Researcher: The binder covers a face of strands and an adjoining helix on an ACT domain-containing protein from an Acidobacteriota bacterium.

The target: MVISVTKISLWRREVENSPGKMAETLEPLSNAGTNLQIVMGYHIGDMAAIEVFPVSGTRAVNAARQGGLSESGPPSLLVAGENRPGLLHSMSRALADEGINIHFLVAQVVAGRYSAVFGFGSDDDATRAIKIIKATAAPRRRRIVQTRARGR

The starting 67-residue minibinder: SKLSAAQLAIIDEAIDEFDNLPPDITATLVIFIDESGDEAKVRVPLSYGGKTKNFGDPPPSVFVVLS

Computed backbone of the complex, before any changes:
Amino acid sequence: MVISVTKISLWRREVENSPGKMAETLEPLSNAGTNLQIVMGYHIGDMAAIEVFPVSGTRAVNAARQGGLSESGPPSLLVAGENRPGLLHSMSRALADEGINIHFLVAQVVAGRYSAVFGFGSDDDATRAIKIIKATAAPRRRRIVQTRARGR
Amino acid sequence: SKLSAAQLAIIDEAIDEFDNLPPDITATLVIFIDESGDEAKVRVPLSYGGKTKNFGDPPPSVFVVLS
């Protein structure tokens, strides 16, 4: 089974955590006809962060800037493909074995399709993670060994 | 910046539950580490079957992924 792994640029805005900030931020992109694949909102202390992808081409870039977004999101990977039992555990373990910390994760399954955004603390970690995640999902590679049976 | 063993175990527990769901069930897992305060908070909501289970610190983060 093939999992796609794409290094992505998240566009980000930090705002006061108040009602309507998500809608305010996204409105210019909506008016510009942008089709977003990723929209994330999360709390940081008393503030909130809003992150979106993709922002590509002049219309989308202008709209994103009008909404207060900038290309300042953490280095991230978009992982997508067919879901399988143990897939996230295998990827998380493989990254940990290589000393790569995941700073955030959103993983979603819809109708058997897996989508995830992995955020990292550095561009180097994100770049290293591409190969590791692809190797974890590759067919006919070593089966993922549950480390709980061996190392816990 | 470093998570405790208890926090890592919480993350592992949530990942295991997510990965043990039937493969066609609609589910969303978020793992988010908030280091803005004196101690790190680990927010880990898992949503499926119309309900949300929070393995970590409240309040849970809410994410929308469009594809």

Modeller: Its first strand pairs with a target strand, and its first helix meets the target's helix. All structures and outcomes here are computed predictions, untested by experiment.

Researcher: What about asparagine in place of binder Ser36, a loop residue hydrogen-bonded to target Gly45's backbone?

Modeller: Predicted affinity is lower. Asparagine finds no steady contact, and binder Asp34 also loses its bond to Gly45. The longer side chain may fit this loop poorly.

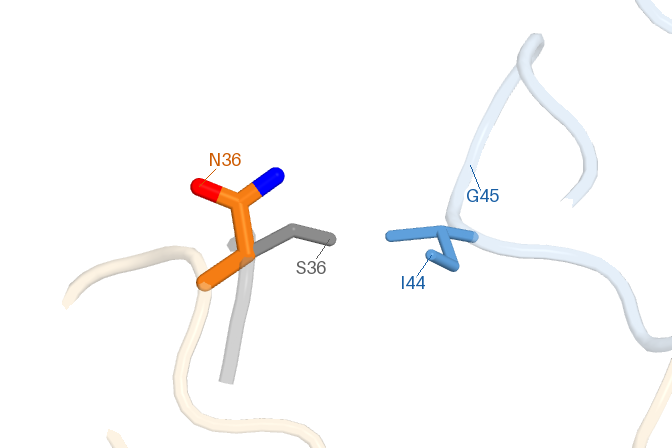
Asparagine in place of Ser36 near target Ile44 and Gly45, with the old side chain gray, the new orange and the target blue. Only one of the repeated predictions is pictured each time, with dashes for its possible hydrogen bonds; the text goes by what most predictions agree on, which may be fewer bonds.

Researcher: Binder Asp19, in the first helix, touches target Gly86 and Leu88 and hydrogen-bonds to the backbone of Leu88 and His89. And asparagine there?

Modeller: The design ranks far lower. Only the Gly86 contact remains. Backbone NH groups are exposed where the target's helix begins, and a negative carboxylate probably caps them better than a neutral amide.

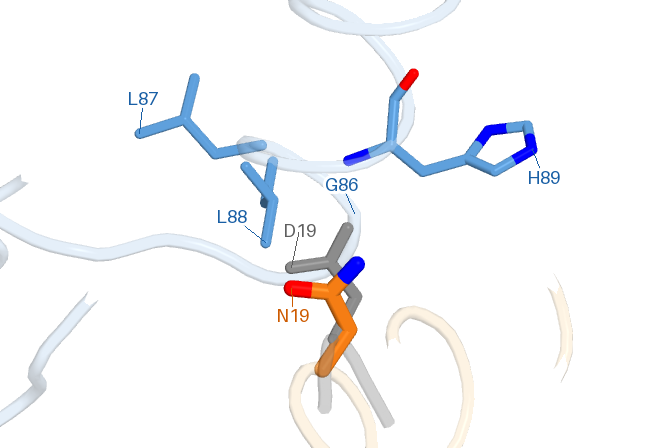
Asparagine in place of Asp19, with target Gly86 to His89.

Researcher: Next, two strand substitutions: tryptophan in place of Asp34, which bonds to target Gly45, and leucine in place of Phe63, which grazes target Val39 to Gly41.

Modeller: Together they are predicted to be strongly deleterious. Leu63 pairs with Gly41's backbone, but Trp34 has no steady contact and binder Ser36 releases Gly45. Either substitution could be responsible.

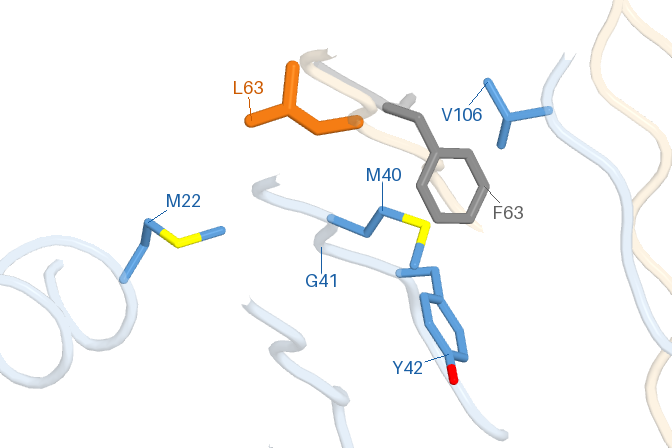
Leucine in place of Phe63, with target Met22, Met40 to Tyr42 and Val106.

Researcher: What of aspartate in place of Thr26, a binder loop residue skimming target Val109 to Ala111?

Modeller: Predicted affinity is higher, making this the best design so far. Asp26 rests against Val110 and hydrogen-bonds to Ala111's backbone, which likely anchors the loop.

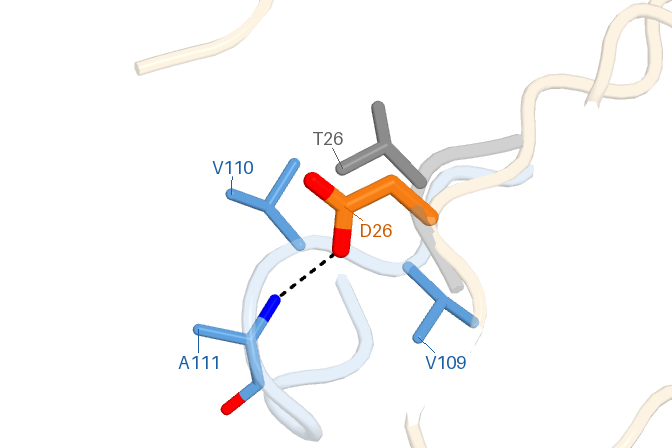
Aspartate in place of Thr26, with target Val109 to Ala111.

Researcher: Keeping Asp26, what about proline in place of Val62, in the binder's fifth strand, just brushing target Gly41?

Modeller: It ranks lower. Proline also only brushes Gly41, while binder Phe63 trades Val39 for Gly41. Proline's rigid ring may distort the strand.

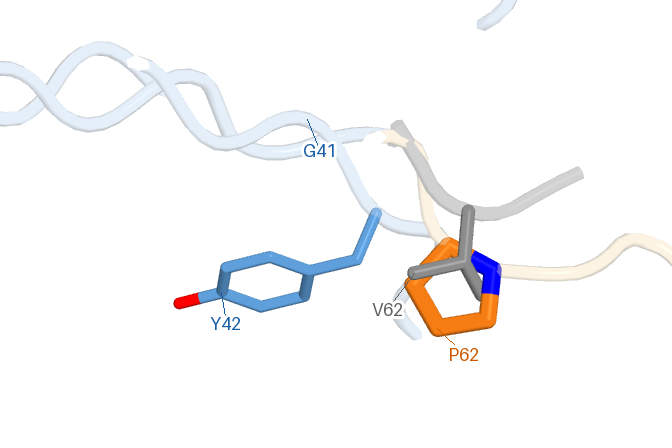
Proline in place of Val62, with target Gly41 and Tyr42.

Researcher: And isoleucine in place of Leu66, which lies along that strand against target Ile38, Val106 and Ser115?

Modeller: That is predicted to be neutral, so leucine stays. Isoleucine touches Val106 and Gln108; a similarly sized hydrophobic group apparently serves about as well.

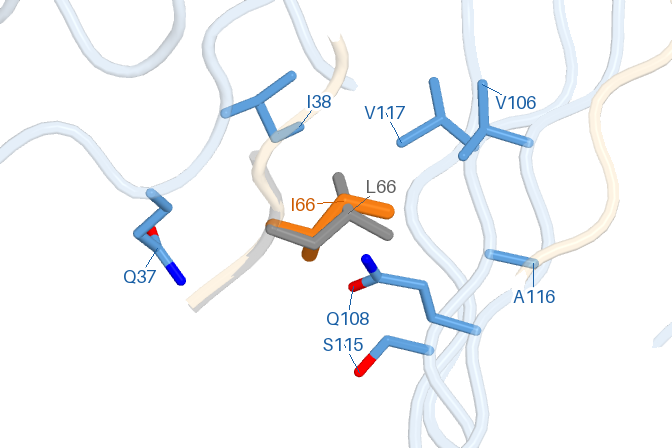
Isoleucine in place of Leu66, with target Ile38, Val106, Gln108 and Ser115.

Researcher: Consider glutamate in place of Asp26 with alanine in place of Ser36. The old residues bond to the target backbone at Ala111 and Gly45, respectively.

Modeller: Predicted affinity is much lower. Both bonds vanish, although Glu26 still touches Val110. Glutamate may be too long and alanine has no hydroxyl, but their effects cannot be separated.

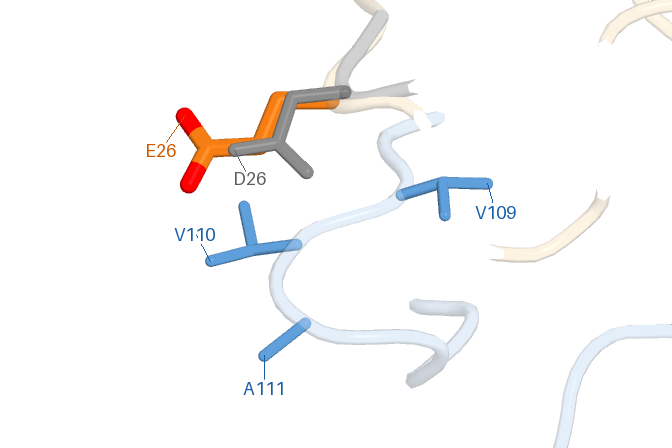
Glutamate in place of Asp26, with target Val109 to Ala111.

Researcher: What about glutamate in place of Pro58, a loop residue without steady target contact, plus phenylalanine in place of Val65, whose backbone pairs with target Val39?

Modeller: The pair ranks higher and joins Asp26 in the best design so far. Glu58 makes no steady contact and Phe65 only grazes target Gln37 to Val39, so the contacts explain neither the gain nor which substitution supplies it.

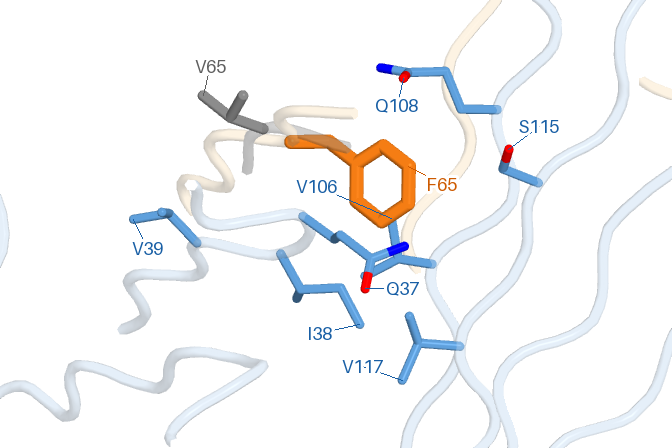
Phenylalanine in place of Val65, with target Gln37 to Val39 and Val106.

Researcher: Binder Leu66 now only skims target Gln37 and Ile38. How does threonine fare there?

Modeller: This is expected to be a weaker binder. Thr66 hydrogen-bonds to target Gln108, but binder Asp34 loses Gly45. A small polar side chain probably suits this partly hydrophobic patch less well.

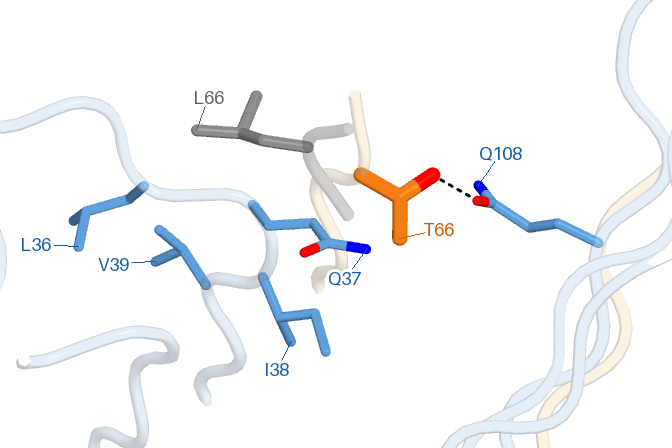
Threonine in place of Leu66, with target Leu36 to Val39 and Gln108.

Researcher: And glycine in place of Pro23, a loop residue that touches target Pro85 and bonds through its backbone to target Asn83?

Modeller: Predicted affinity is about the same, and proline stays. Glycine makes only glancing contact with target Asn83, Val109 and Gly112, suggesting proline's contacts are dispensable.

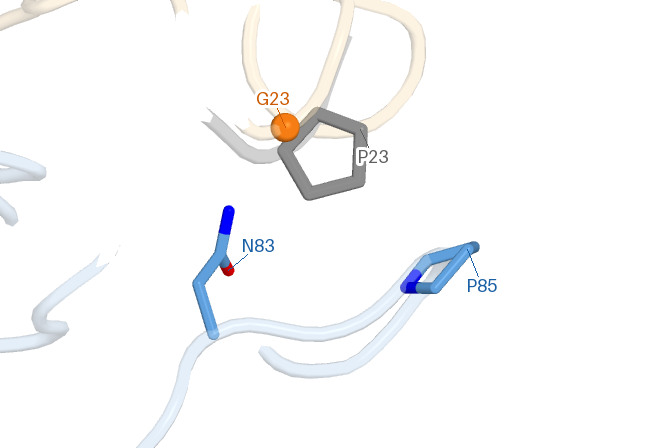
Glycine in place of Pro23, with target Asn83 and Pro85.

Researcher: What about arginine in place of Asp19, which bonds to the backbone of target Leu88 and His89?

Modeller: It is predicted to be highly deleterious. Arginine touches Gly86 and His89 without those bonds, and binder Asp16 loses its bond to His89. Positive charge likely clashes with the helix's partially positive start.

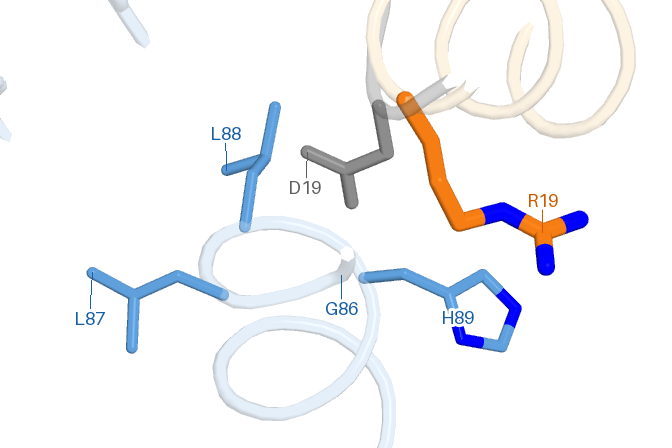
Arginine in place of Asp19, with target Gly86 to His89.

Researcher: And tryptophan in place of that same helix-capping Asp19?

Modeller: The design ranks far lower. Tryptophan spreads across target Arg84 to Leu88 but loses the backbone bonds. Broader contact apparently cannot replace the carboxylate.

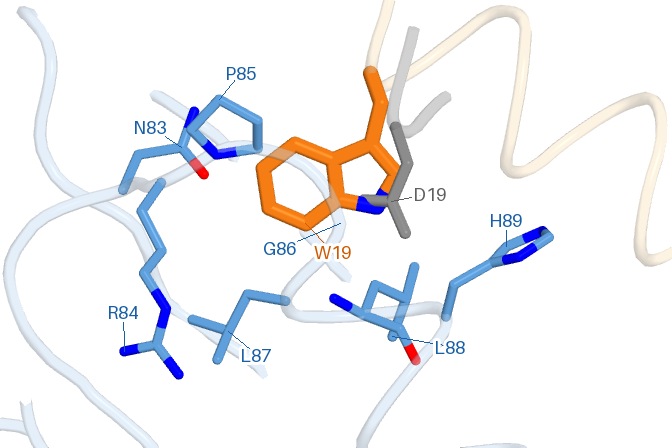
Tryptophan in place of Asp19, with target Asn83 to His89.

Researcher: In the same binder helix, Ile15 touches target Leu88 and His89, while Phe18 touches Leu88, Ala107, Val109 and Tyr114. What about tyrosine in place of both?

Modeller: Predicted affinity is lower. Tyr15 adds target Leu105 and a hydrogen bond to Ser92, but Tyr18 keeps only Leu88, and binder Asp19 loses its hold on Leu88. The larger side chains may displace the helix, though neither is isolated.

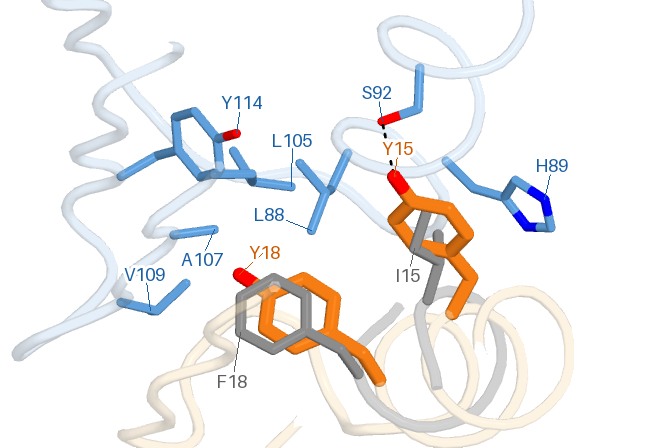
Tyrosines in place of Ile15 and Phe18, with target Leu88, His89, Ser92 and Tyr114.

Researcher: What of tyrosine in place of Val30, which sits in the first strand against target Val106?

Modeller: It ranks lower. Tyrosine still touches just Val106, so the contacts give no clear reason; perhaps compact valine suits the strand better.

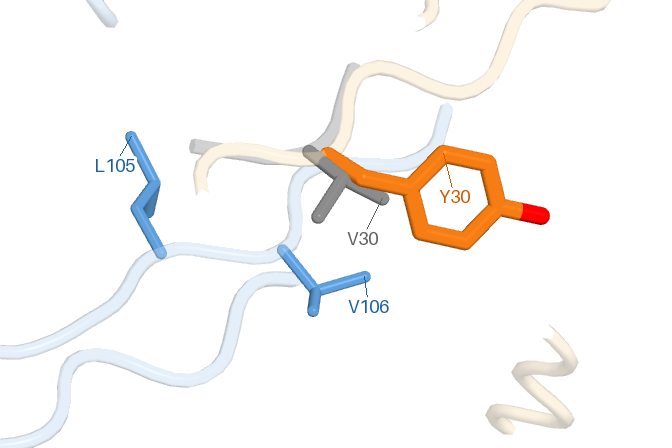
Tyrosine in place of Val30, with target Leu105 and Val106.

Researcher: And aspartate in place of Ser61, a loop residue grazing target Tyr42?

Modeller: That is predicted to be beneficial, and Asp61 enters the best design so far. It lies against target His43, whose ring may favor a nearby negative charge. The gain comes despite binder Asp34 losing Gly45.

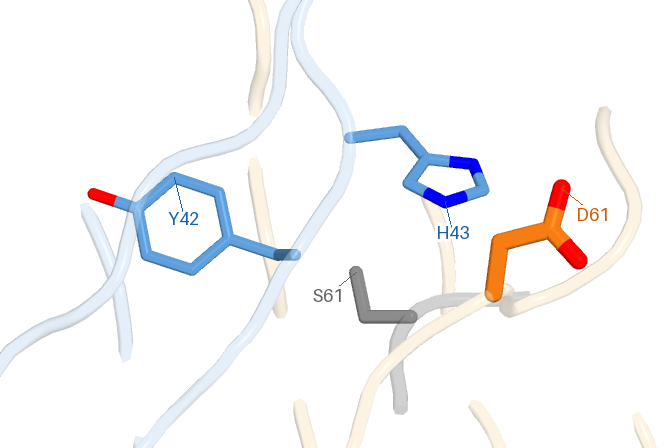
Aspartate in place of Ser61, with target Tyr42 and His43.

Researcher: Terminal Ser67 touches target Gln37 and pairs with its backbone. What happens with leucine in its place?

Modeller: A weaker binder is expected. Leucine keeps those contacts, and binder Asp61 gains backbone pairing with His43, but binder Phe63 and Phe65 stop resting on target Val39. The strand may shift unfavorably.

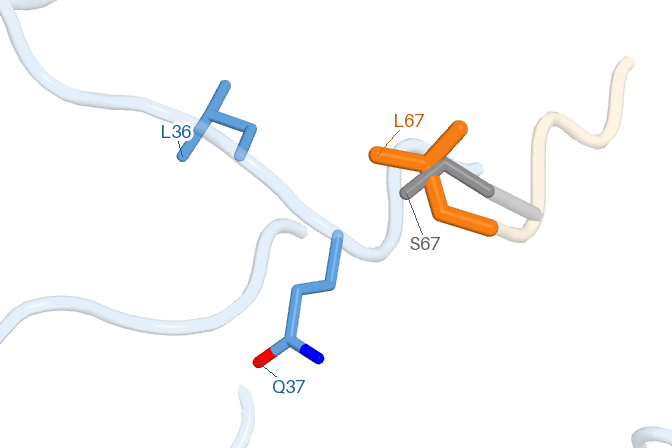
Leucine in place of Ser67, with target Leu36 and Gln37.

Researcher: What about tyrosine in place of Ile15, beside target Leu88 and His89, plus phenylalanine in place of Ile25, a loop residue brushing target Val109?

Modeller: The combination ranks lower. Phe25 still just brushes Val109. Tyr15 again bonds to Ser92, and binder Asp19 again loses its Leu88 bond. That repetition suggests Tyr15 disturbs the cap, although it never appears alone.

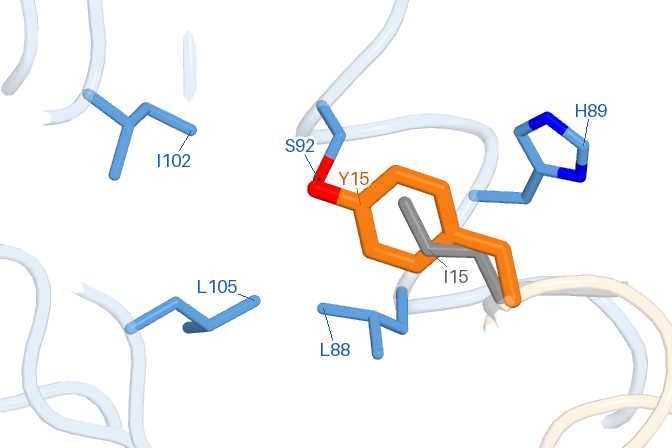
Tyrosine in place of Ile15, with target Leu88, His89, Ser92 and Leu105.

Researcher: And phenylalanine in place of Leu66, now against target Ile38, Val106, Gln108 and Ser115?

Modeller: Predicted affinity is lower. The ring also reaches Ala116 and Val117, but binder Arg43 loses its bond to target His43's backbone. Given the isoleucine and threonine results, the patch seems to prefer a medium-sized hydrophobic group.

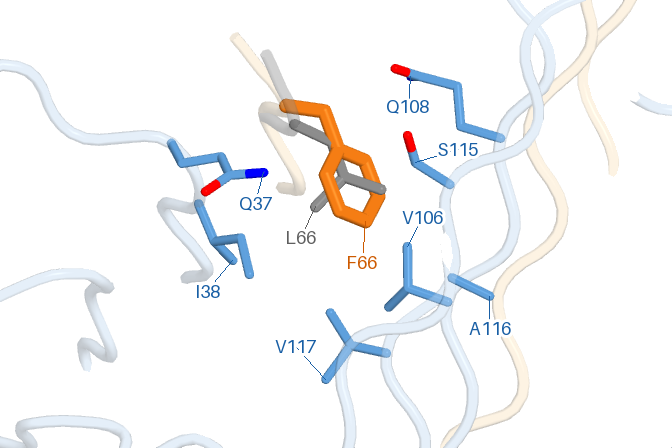
Phenylalanine in place of Leu66, with target Ile38, Val106, Gln108 and Ser115 to Val117.

Researcher: Which design is best overall?

Modeller: The one carrying Asp26, Glu58, Asp61 and Phe65. It ranks far higher than the start, with a confidently predicted interface.

Its sequence: SKLSAAQLAIIDEAIDEFDNLPPDIDATLVIFIDESGDEAKVRVPLSYGGKTKNFGDEPPDVFVFLS

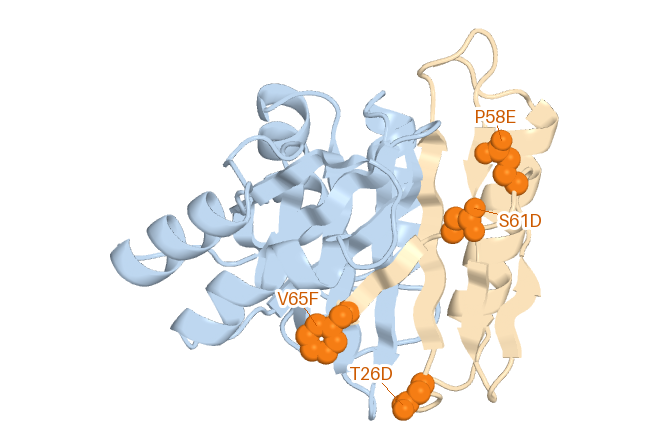
The final complex, with the target pale blue, the binder pale orange and side chains differing from the start as orange spheres.

Researcher: What does this target want from a binder?

Modeller: The predictions favor backbone pairing along both sheet edges: binder Ala27 to Ile33 with target His103 to Val109, and binder Phe63 to Ser67 with target Gln37 to Gly41. They favor aspartates at binder position 19, capping the target's helix, at 26, reaching Ala111's backbone, and at 61, beside His43. Hydrophobic Ile15 and Phe18 cover target Leu88, Val30 meets Val106, and position 66 suits leucine or isoleucine. Glu58 and Phe65 are favored as a pair, while position 23 tolerates glycine.

They disfavor replacing Asp19, proline at 62, threonine at 66, and extra bulk at 30, 36, 66, 67 and possibly 15. Added contacts seem not to pay when they cost the helix cap or strand packing.